# A nanobody interface with a DUF465 protein, swap by swap

The target was a DUF465 domain-containing protein from a Gammaproteobacteria bacterium.

Target sequence: MLEQTETEQQLERLRVEHRDLDEIVDILIKSGHQDEMRIQRLKKKKLRLRDQIARLESSQSLQADA

Starting nanobody, numbered sequentially along the chain: QVQLQESGGGLVEAGGSLRLSCLGSGLTIIIELMGWFRQAPGKEREFVASISREGGRTNYADSVKGRFTISRDNAKNTVYLQMSSLKPEDTAVYYCAGLLMTDRVVWGQGTQVTVSS

The two are predicted to dock like this:
């Protein structure tokens, strides 16, 4: 019960961070191709966030089905 | 430790002008890119304009190009969005955002811009 609430809060934080990062990466791509190393680093962070979100969503789905 | 505060929003007639300000406070030296976004009711937040820390590289959404100008005053830690030839479709909450060297994004709380016909 308490753990499920913490998981929901973490999911919301991760989703907000992923959405914000996705928007900013788009700006960097449009505004400056010279910053390729930063763009690649931000894309990697975006993928890590996506994977974290997917793992936590999968954990919630299994609990909801049970 | 970085905070952004927008100001300058309000109600304006179509064809009018407004200047939005985004004041940075805290450890602002770690902000590498500043930008403006906007969100109209029922729509996703969209990119408006961005400016590099040095101020020499700017970018604009096609929908505002030629009407809006982004600029910065490093001495005041402030980024501006000069909006001209405003249209009702520019009505939105405008958000200032900064990309930090730590790969975190900081958002301001937003300022309402309403353009009446």

All structures and binding effects described here were computed, and none has been tested by experiment.

## CDR3 and the target's helices

The first trial made the swap D103W in the nanobody's CDR3 loop. Asp103 had formed salt bridges with the target's Arg38 and Arg41, rested against Leu42 and hydrogen-bonded through the backbone to Lys45. The variant was predicted to bind more weakly. It had no reliable pose, but a bulky, neutral ring probably suited this positive patch less well than a carboxylate.

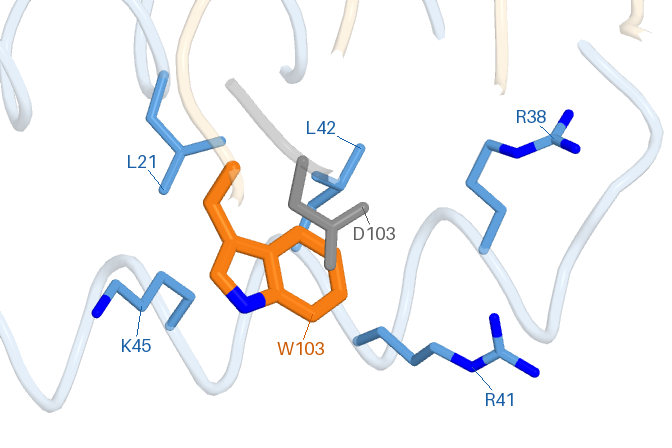
D103W near the target's Arg38, Arg41 and Lys45, with the old side chain gray, the new one orange and target residues blue. Throughout, dashed lines are the polar contacts of just the one model drawn; the text goes by what most predictions agree on, which may be fewer bonds.

Again from the starting design, D103F replaced the same aspartate, while R104M replaced a neighbor that only grazed the target's Glu17 and Lys45. The pair was predicted to diminish binding. Its placement was uncertain, and although the lost negative charge was a plausible cause, the swaps could not be separated.

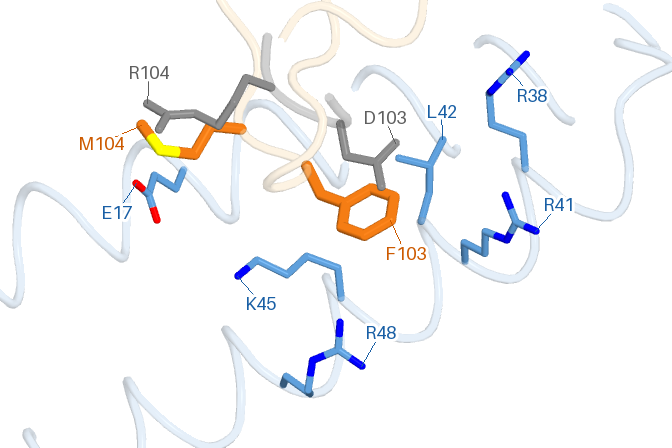
D103F and R104M near the target's Glu17, Arg38, Arg41 and Lys45.

L99T changed a CDR3 leucine that lay against the target's Ile24, Leu28, Arg38 and Leu42. This design was predicted to bind more weakly. No dependable pose emerged; a small, polar threonine presumably made a poor partner for that largely hydrophobic surface.

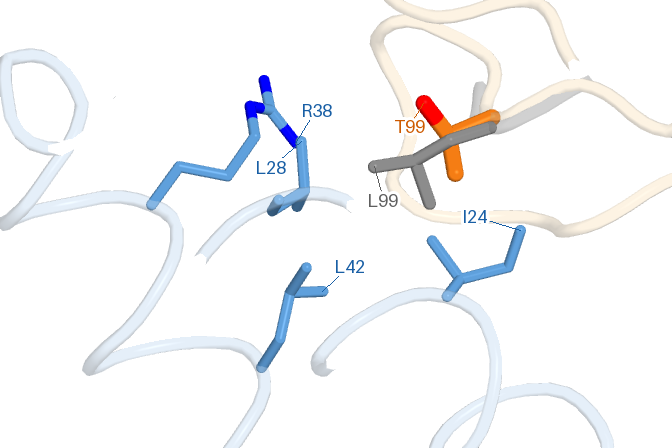
L99T, overlaid on the earlier design's pose, with the target's Ile24, Leu28, Arg38 and Leu42.

Further along CDR3, Val105 touched the target's Asp20 and Ile24. Swapping it for tyrosine, V105Y, was predicted to diminish binding. The complex could not be modeled with confidence, though the ring may have been too large to sit so close to the helix.

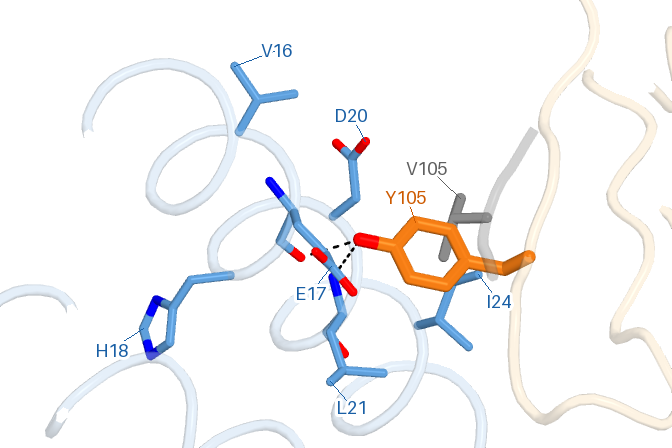
V105Y beside the target's Asp20, Leu21 and Ile24.

The next trial combined V105H at that site with N59T in CDR2, where Asn59 met the target's Ser31. Together they were predicted to diminish binding. The pose was again unclear. Histidine may have crowded the helix, but the threonine could also have been responsible.

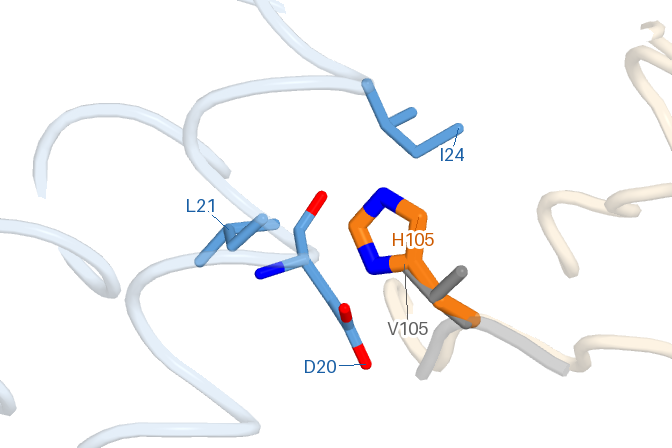
V105H, overlaid on the earlier design's pose, with the target's Asp20, Leu21 and Ile24.

L99I and V105A then changed both CDR3 residues that touched the target's Ile24. The resulting nanobody was predicted to bind more tightly, and it became the best design so far. Ile99 lay against the target's Ile24 and Leu42, and Ala105 against Asp20 and Leu21. The framework gained contacts too: Glu44 formed a salt bridge with the target's Lys30, Arg45 met Ile27, and Phe47 reached Leu28. A trimmer loop may have let the nanobody settle more snugly, although neither swap was tested alone.

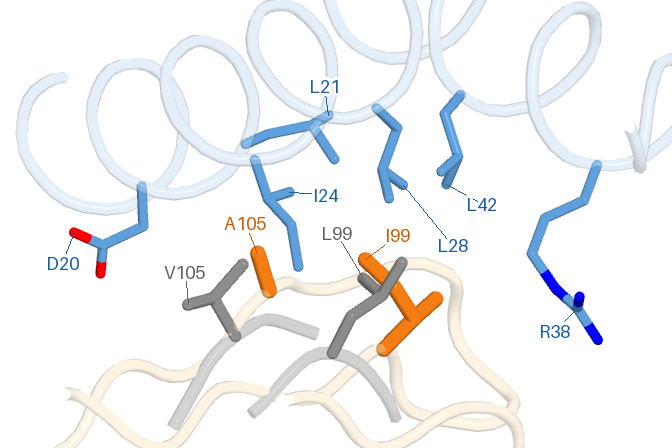
L99I and V105A among the target's Asp20, Leu21, Ile24, Leu28 and Leu42.

## CDR1, CDR3 and the basic patch

In that design, Glu32 of CDR1 only brushed the target's Arg38. E32D shortened the side chain while keeping its charge. The swap was predicted to boost binding and was carried forward. Asp32 formed salt bridges with both Arg38 and Arg41, perhaps because the shorter side chain held its charge in a favorable spot with less flexibility to lose.

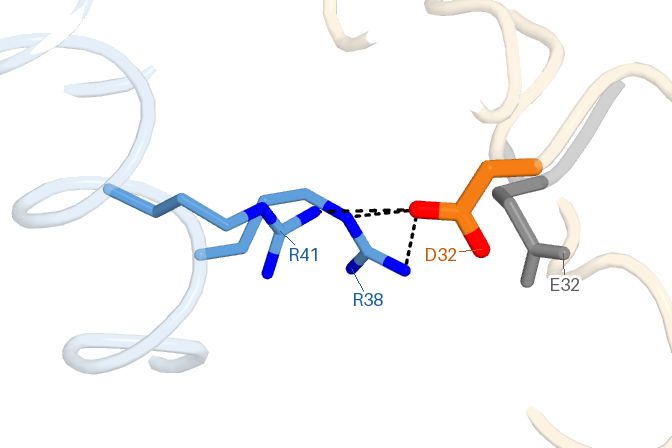
E32D with the target's Arg38 and Arg41.

T102E added a negative charge to CDR3, at a residue whose backbone hydrogen-bonded to the target's Lys45. Predicted binding was essentially unchanged, so the swap was set aside. Glu102 kept the bond, and the nanobody's Asp103 now leaned on Lys45. The glutamate made no salt bridge, and a backbone bond depends little on the side chain, which may explain the indifference.

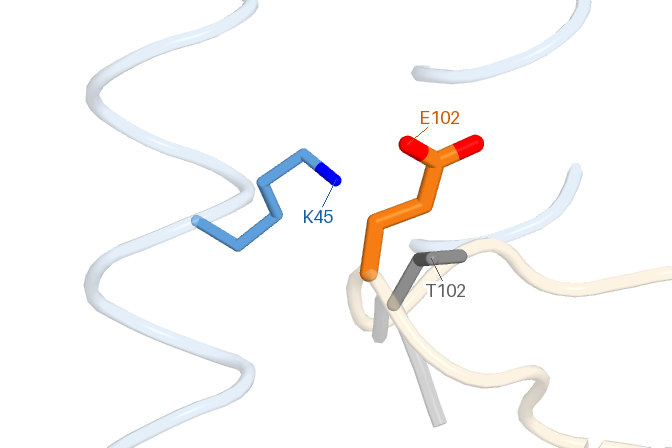
T102E beside the target's Lys45.

L33S and G98S introduced serines in CDR1 and CDR3. Leu33 had rested on the target's Arg38, whereas Gly98 scarcely reached Ile24. This variant was predicted to bind much more weakly. It lacked a credible pose. Losing the leucine's nonpolar bulk could have been the cause, as could adding a side chain where glycine had none.

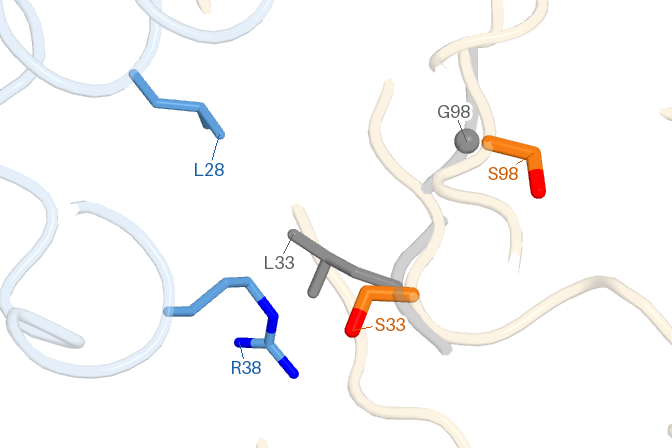
L33S and G98S, overlaid on the earlier design's pose, with the target's Leu28 and Arg38.

I99R and D103G came next. Ile99 had contacted the target's Ile24 and Leu42, while Asp103 touched Leu42 and formed a salt bridge with Arg41. The combination was predicted to diminish binding sharply. No pose could be trusted, but adding a positive charge and removing a negative one probably both worked against a surface rich in arginine and lysine.

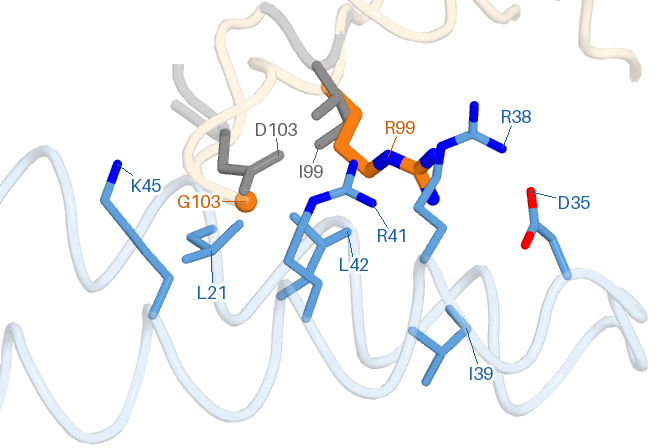
I99R and D103G, overlaid on the earlier design's pose, near the target's Arg38, Arg41, Leu42 and Lys45.

Another trial paired L33S, at the contact with the target's Arg38, with I99L, which restored the original leucine beside Ile24 and Leu42. The nanobody was predicted to bind far more weakly. Its placement was unresolved. Suspicion fell on Ser33, now shared by two poor variants, though the return to Leu99 may have contributed.

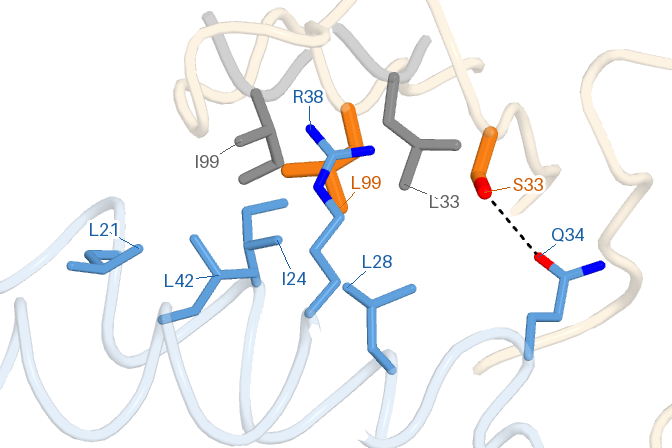
L33S and I99L near the target's Ile24, Leu28, Arg38 and Leu42.

## CDR2 and the edges of the interface

T102E returned together with R53W in CDR2. The backbone of Thr102 bonded to the target's Lys45, while Arg53 had no consistent contact with the target. This pair was predicted to boost binding, and both swaps entered the best design so far. Glu102 kept the backbone bond and Asp103 again leaned on Lys45, but Trp53 found no lasting partner. Since T102E alone had made little difference, R53W seemed to matter, either by itself or in combination. The contacts did not explain why; one possibility was less positive charge facing a basic patch.

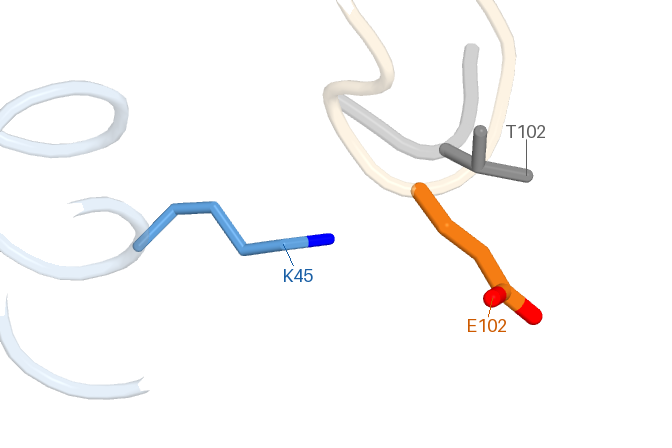
T102E with the target's Lys45.

D32E and E102T undid two earlier swaps, at the salt bridges to the target's Arg38 and Arg41 and at the backbone bond to Lys45. The reversal was predicted to diminish binding and was dropped. Glu32 and Thr102 retained all of those interactions, so the contacts left the decline unexplained. Evidently glutamate could reach both arginines too, and any advantage of aspartate was subtler than the mere presence of salt bridges.

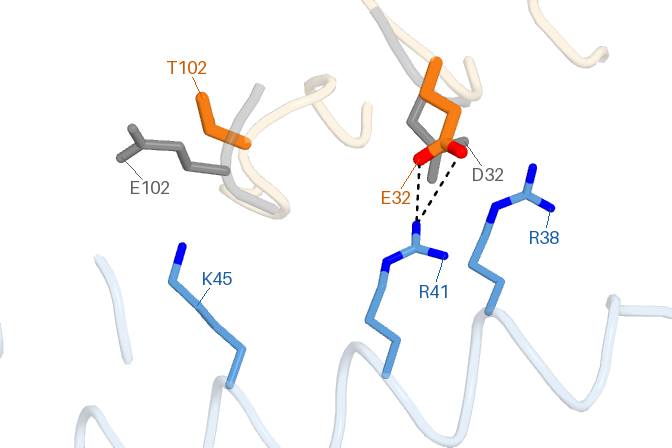
D32E and E102T with the target's Arg38, Arg41 and Lys45.

N59S and I99V each shortened a side chain. By now Asn59 lay against the target's His33 and hydrogen-bonded to its backbone, while Ile99 still met Ile24 and Leu42. The variant was predicted to bind more weakly. Val99 kept its partners, but Ser59 had no stable contact. The nanobody's Ser50 also lost a hydrogen bond to the target's Gln34, and Phe37 lost touch with Leu28. A looser hold on the target's loop was a likely cause, though valine's smaller volume may have played a part.

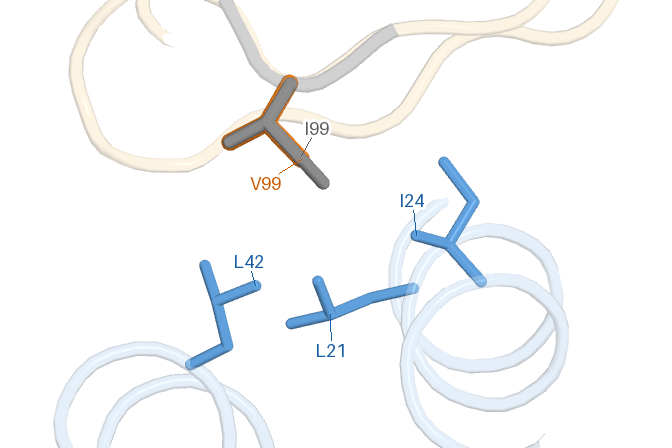
I99V with the target's Leu21, Ile24 and Leu42.

## The nanobody's contacts around the target's Arg38 and Arg41

D103G on its own removed the side chain that formed a salt bridge with the target's Arg41 and rested against Leu42 and Lys45. It was predicted to diminish binding greatly. Gly103 made only glancing contact with the target's Leu21 and Lys45, and Glu102 lost its backbone bond. A new salt bridge between the nanobody's Arg57 and the target's Asp35 did not compensate. The aspartate appeared to supply charge and packing while also steadying its loop.

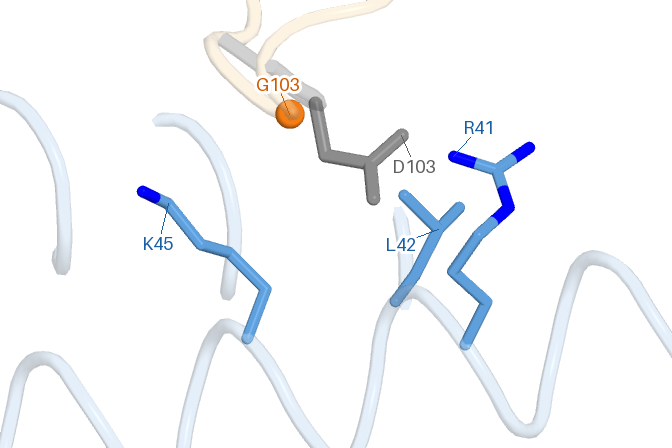
D103G near the target's Arg41, Leu42 and Lys45.

D32E and D103E lengthened both aspartates that paired with the target's Arg41, of which Asp32 also paired with Arg38. With these glutamates, the nanobody was predicted to bind more weakly. The salt bridges survived, but CDR2's contacts shifted: Ser50 bonded to the target's His33 instead of Gln34, and Asn59 lost its bond to the His33 backbone. The longer side chains may have nudged the nanobody out of its preferred position.

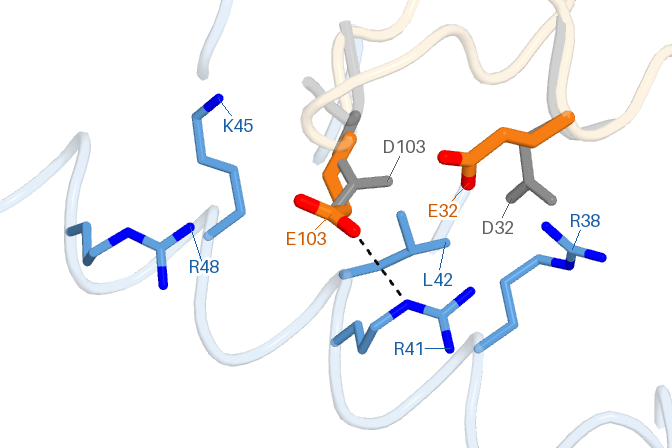
D32E and D103E near the target's Arg38, Arg41, Leu42 and Lys45.

L33V trimmed the CDR1 leucine that now touched both Leu28 and Arg38 of the target. This single swap was predicted to make the nanobody bind much more weakly. No convincing pose was found. Because valine is also hydrophobic, the result suggested that leucine's reach and shape mattered, in keeping with the variants carrying Ser33.

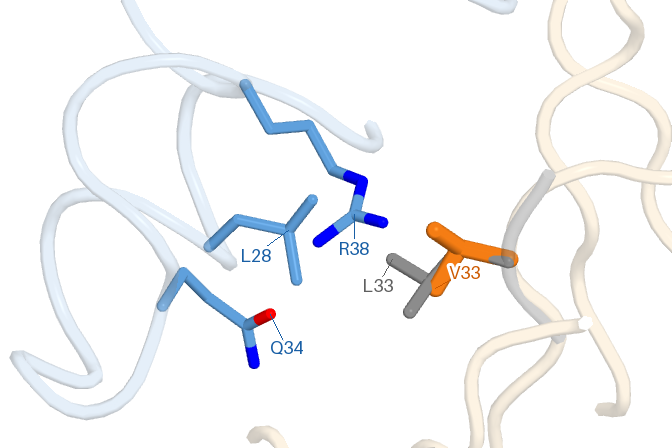
L33V, overlaid on the earlier design's pose, with the target's Leu28, Gln34 and Arg38.

## What the target wants from a binder

The best design overall carried E32D, R53W, L99I, T102E and V105A. It was predicted to bind far more tightly than the starting nanobody, with moderate confidence in the modeled interface.

Final sequence: QVQLQESGGGLVEAGGSLRLSCLGSGLTIIIDLMGWFRQAPGKEREFVASISWEGGRTNYADSVKGRFTISRDNAKNTVYLQMSSLKPEDTAVYYCAGILMEDRAVWGQGTQVTVSS

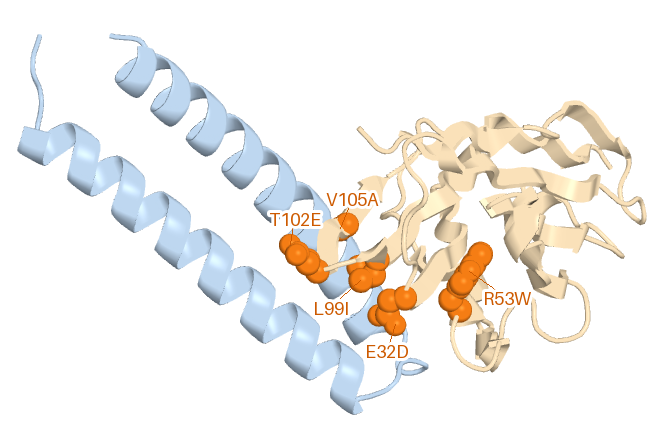
The final complex, with the target pale blue, the nanobody pale orange and side chains that differ from the start as orange spheres.

The predictions favored short acidic side chains facing the target's basic patch: Asp32 for Arg38 and Arg41, and Asp103 for Arg41. On the neighboring hydrophobic surface, they favored Leu33 against the target's Leu28 and Arg38, Ile99 against Ile24 and Leu42, and a small Ala105 beside Asp20 and Leu21. The framework's Phe37, Phe47 and Trp107 extended this packing, although they were never varied.

At the edges, the favored design used Asn59 and Ser50 to hydrogen-bond to the target's loop at His33 and Gln34, and Glu44 to pair with Lys30. Position 102 accepted either threonine or glutamate, while the apparent benefit of Trp53 remained unexplained.

The predictions argued against removing the charge at nanobody position 103, shortening Leu33, or placing a polar residue at 99 or a ring at 105. Less firmly, since those swaps came in pairs, they also disfavored lengthening the aspartates or replacing Asn59.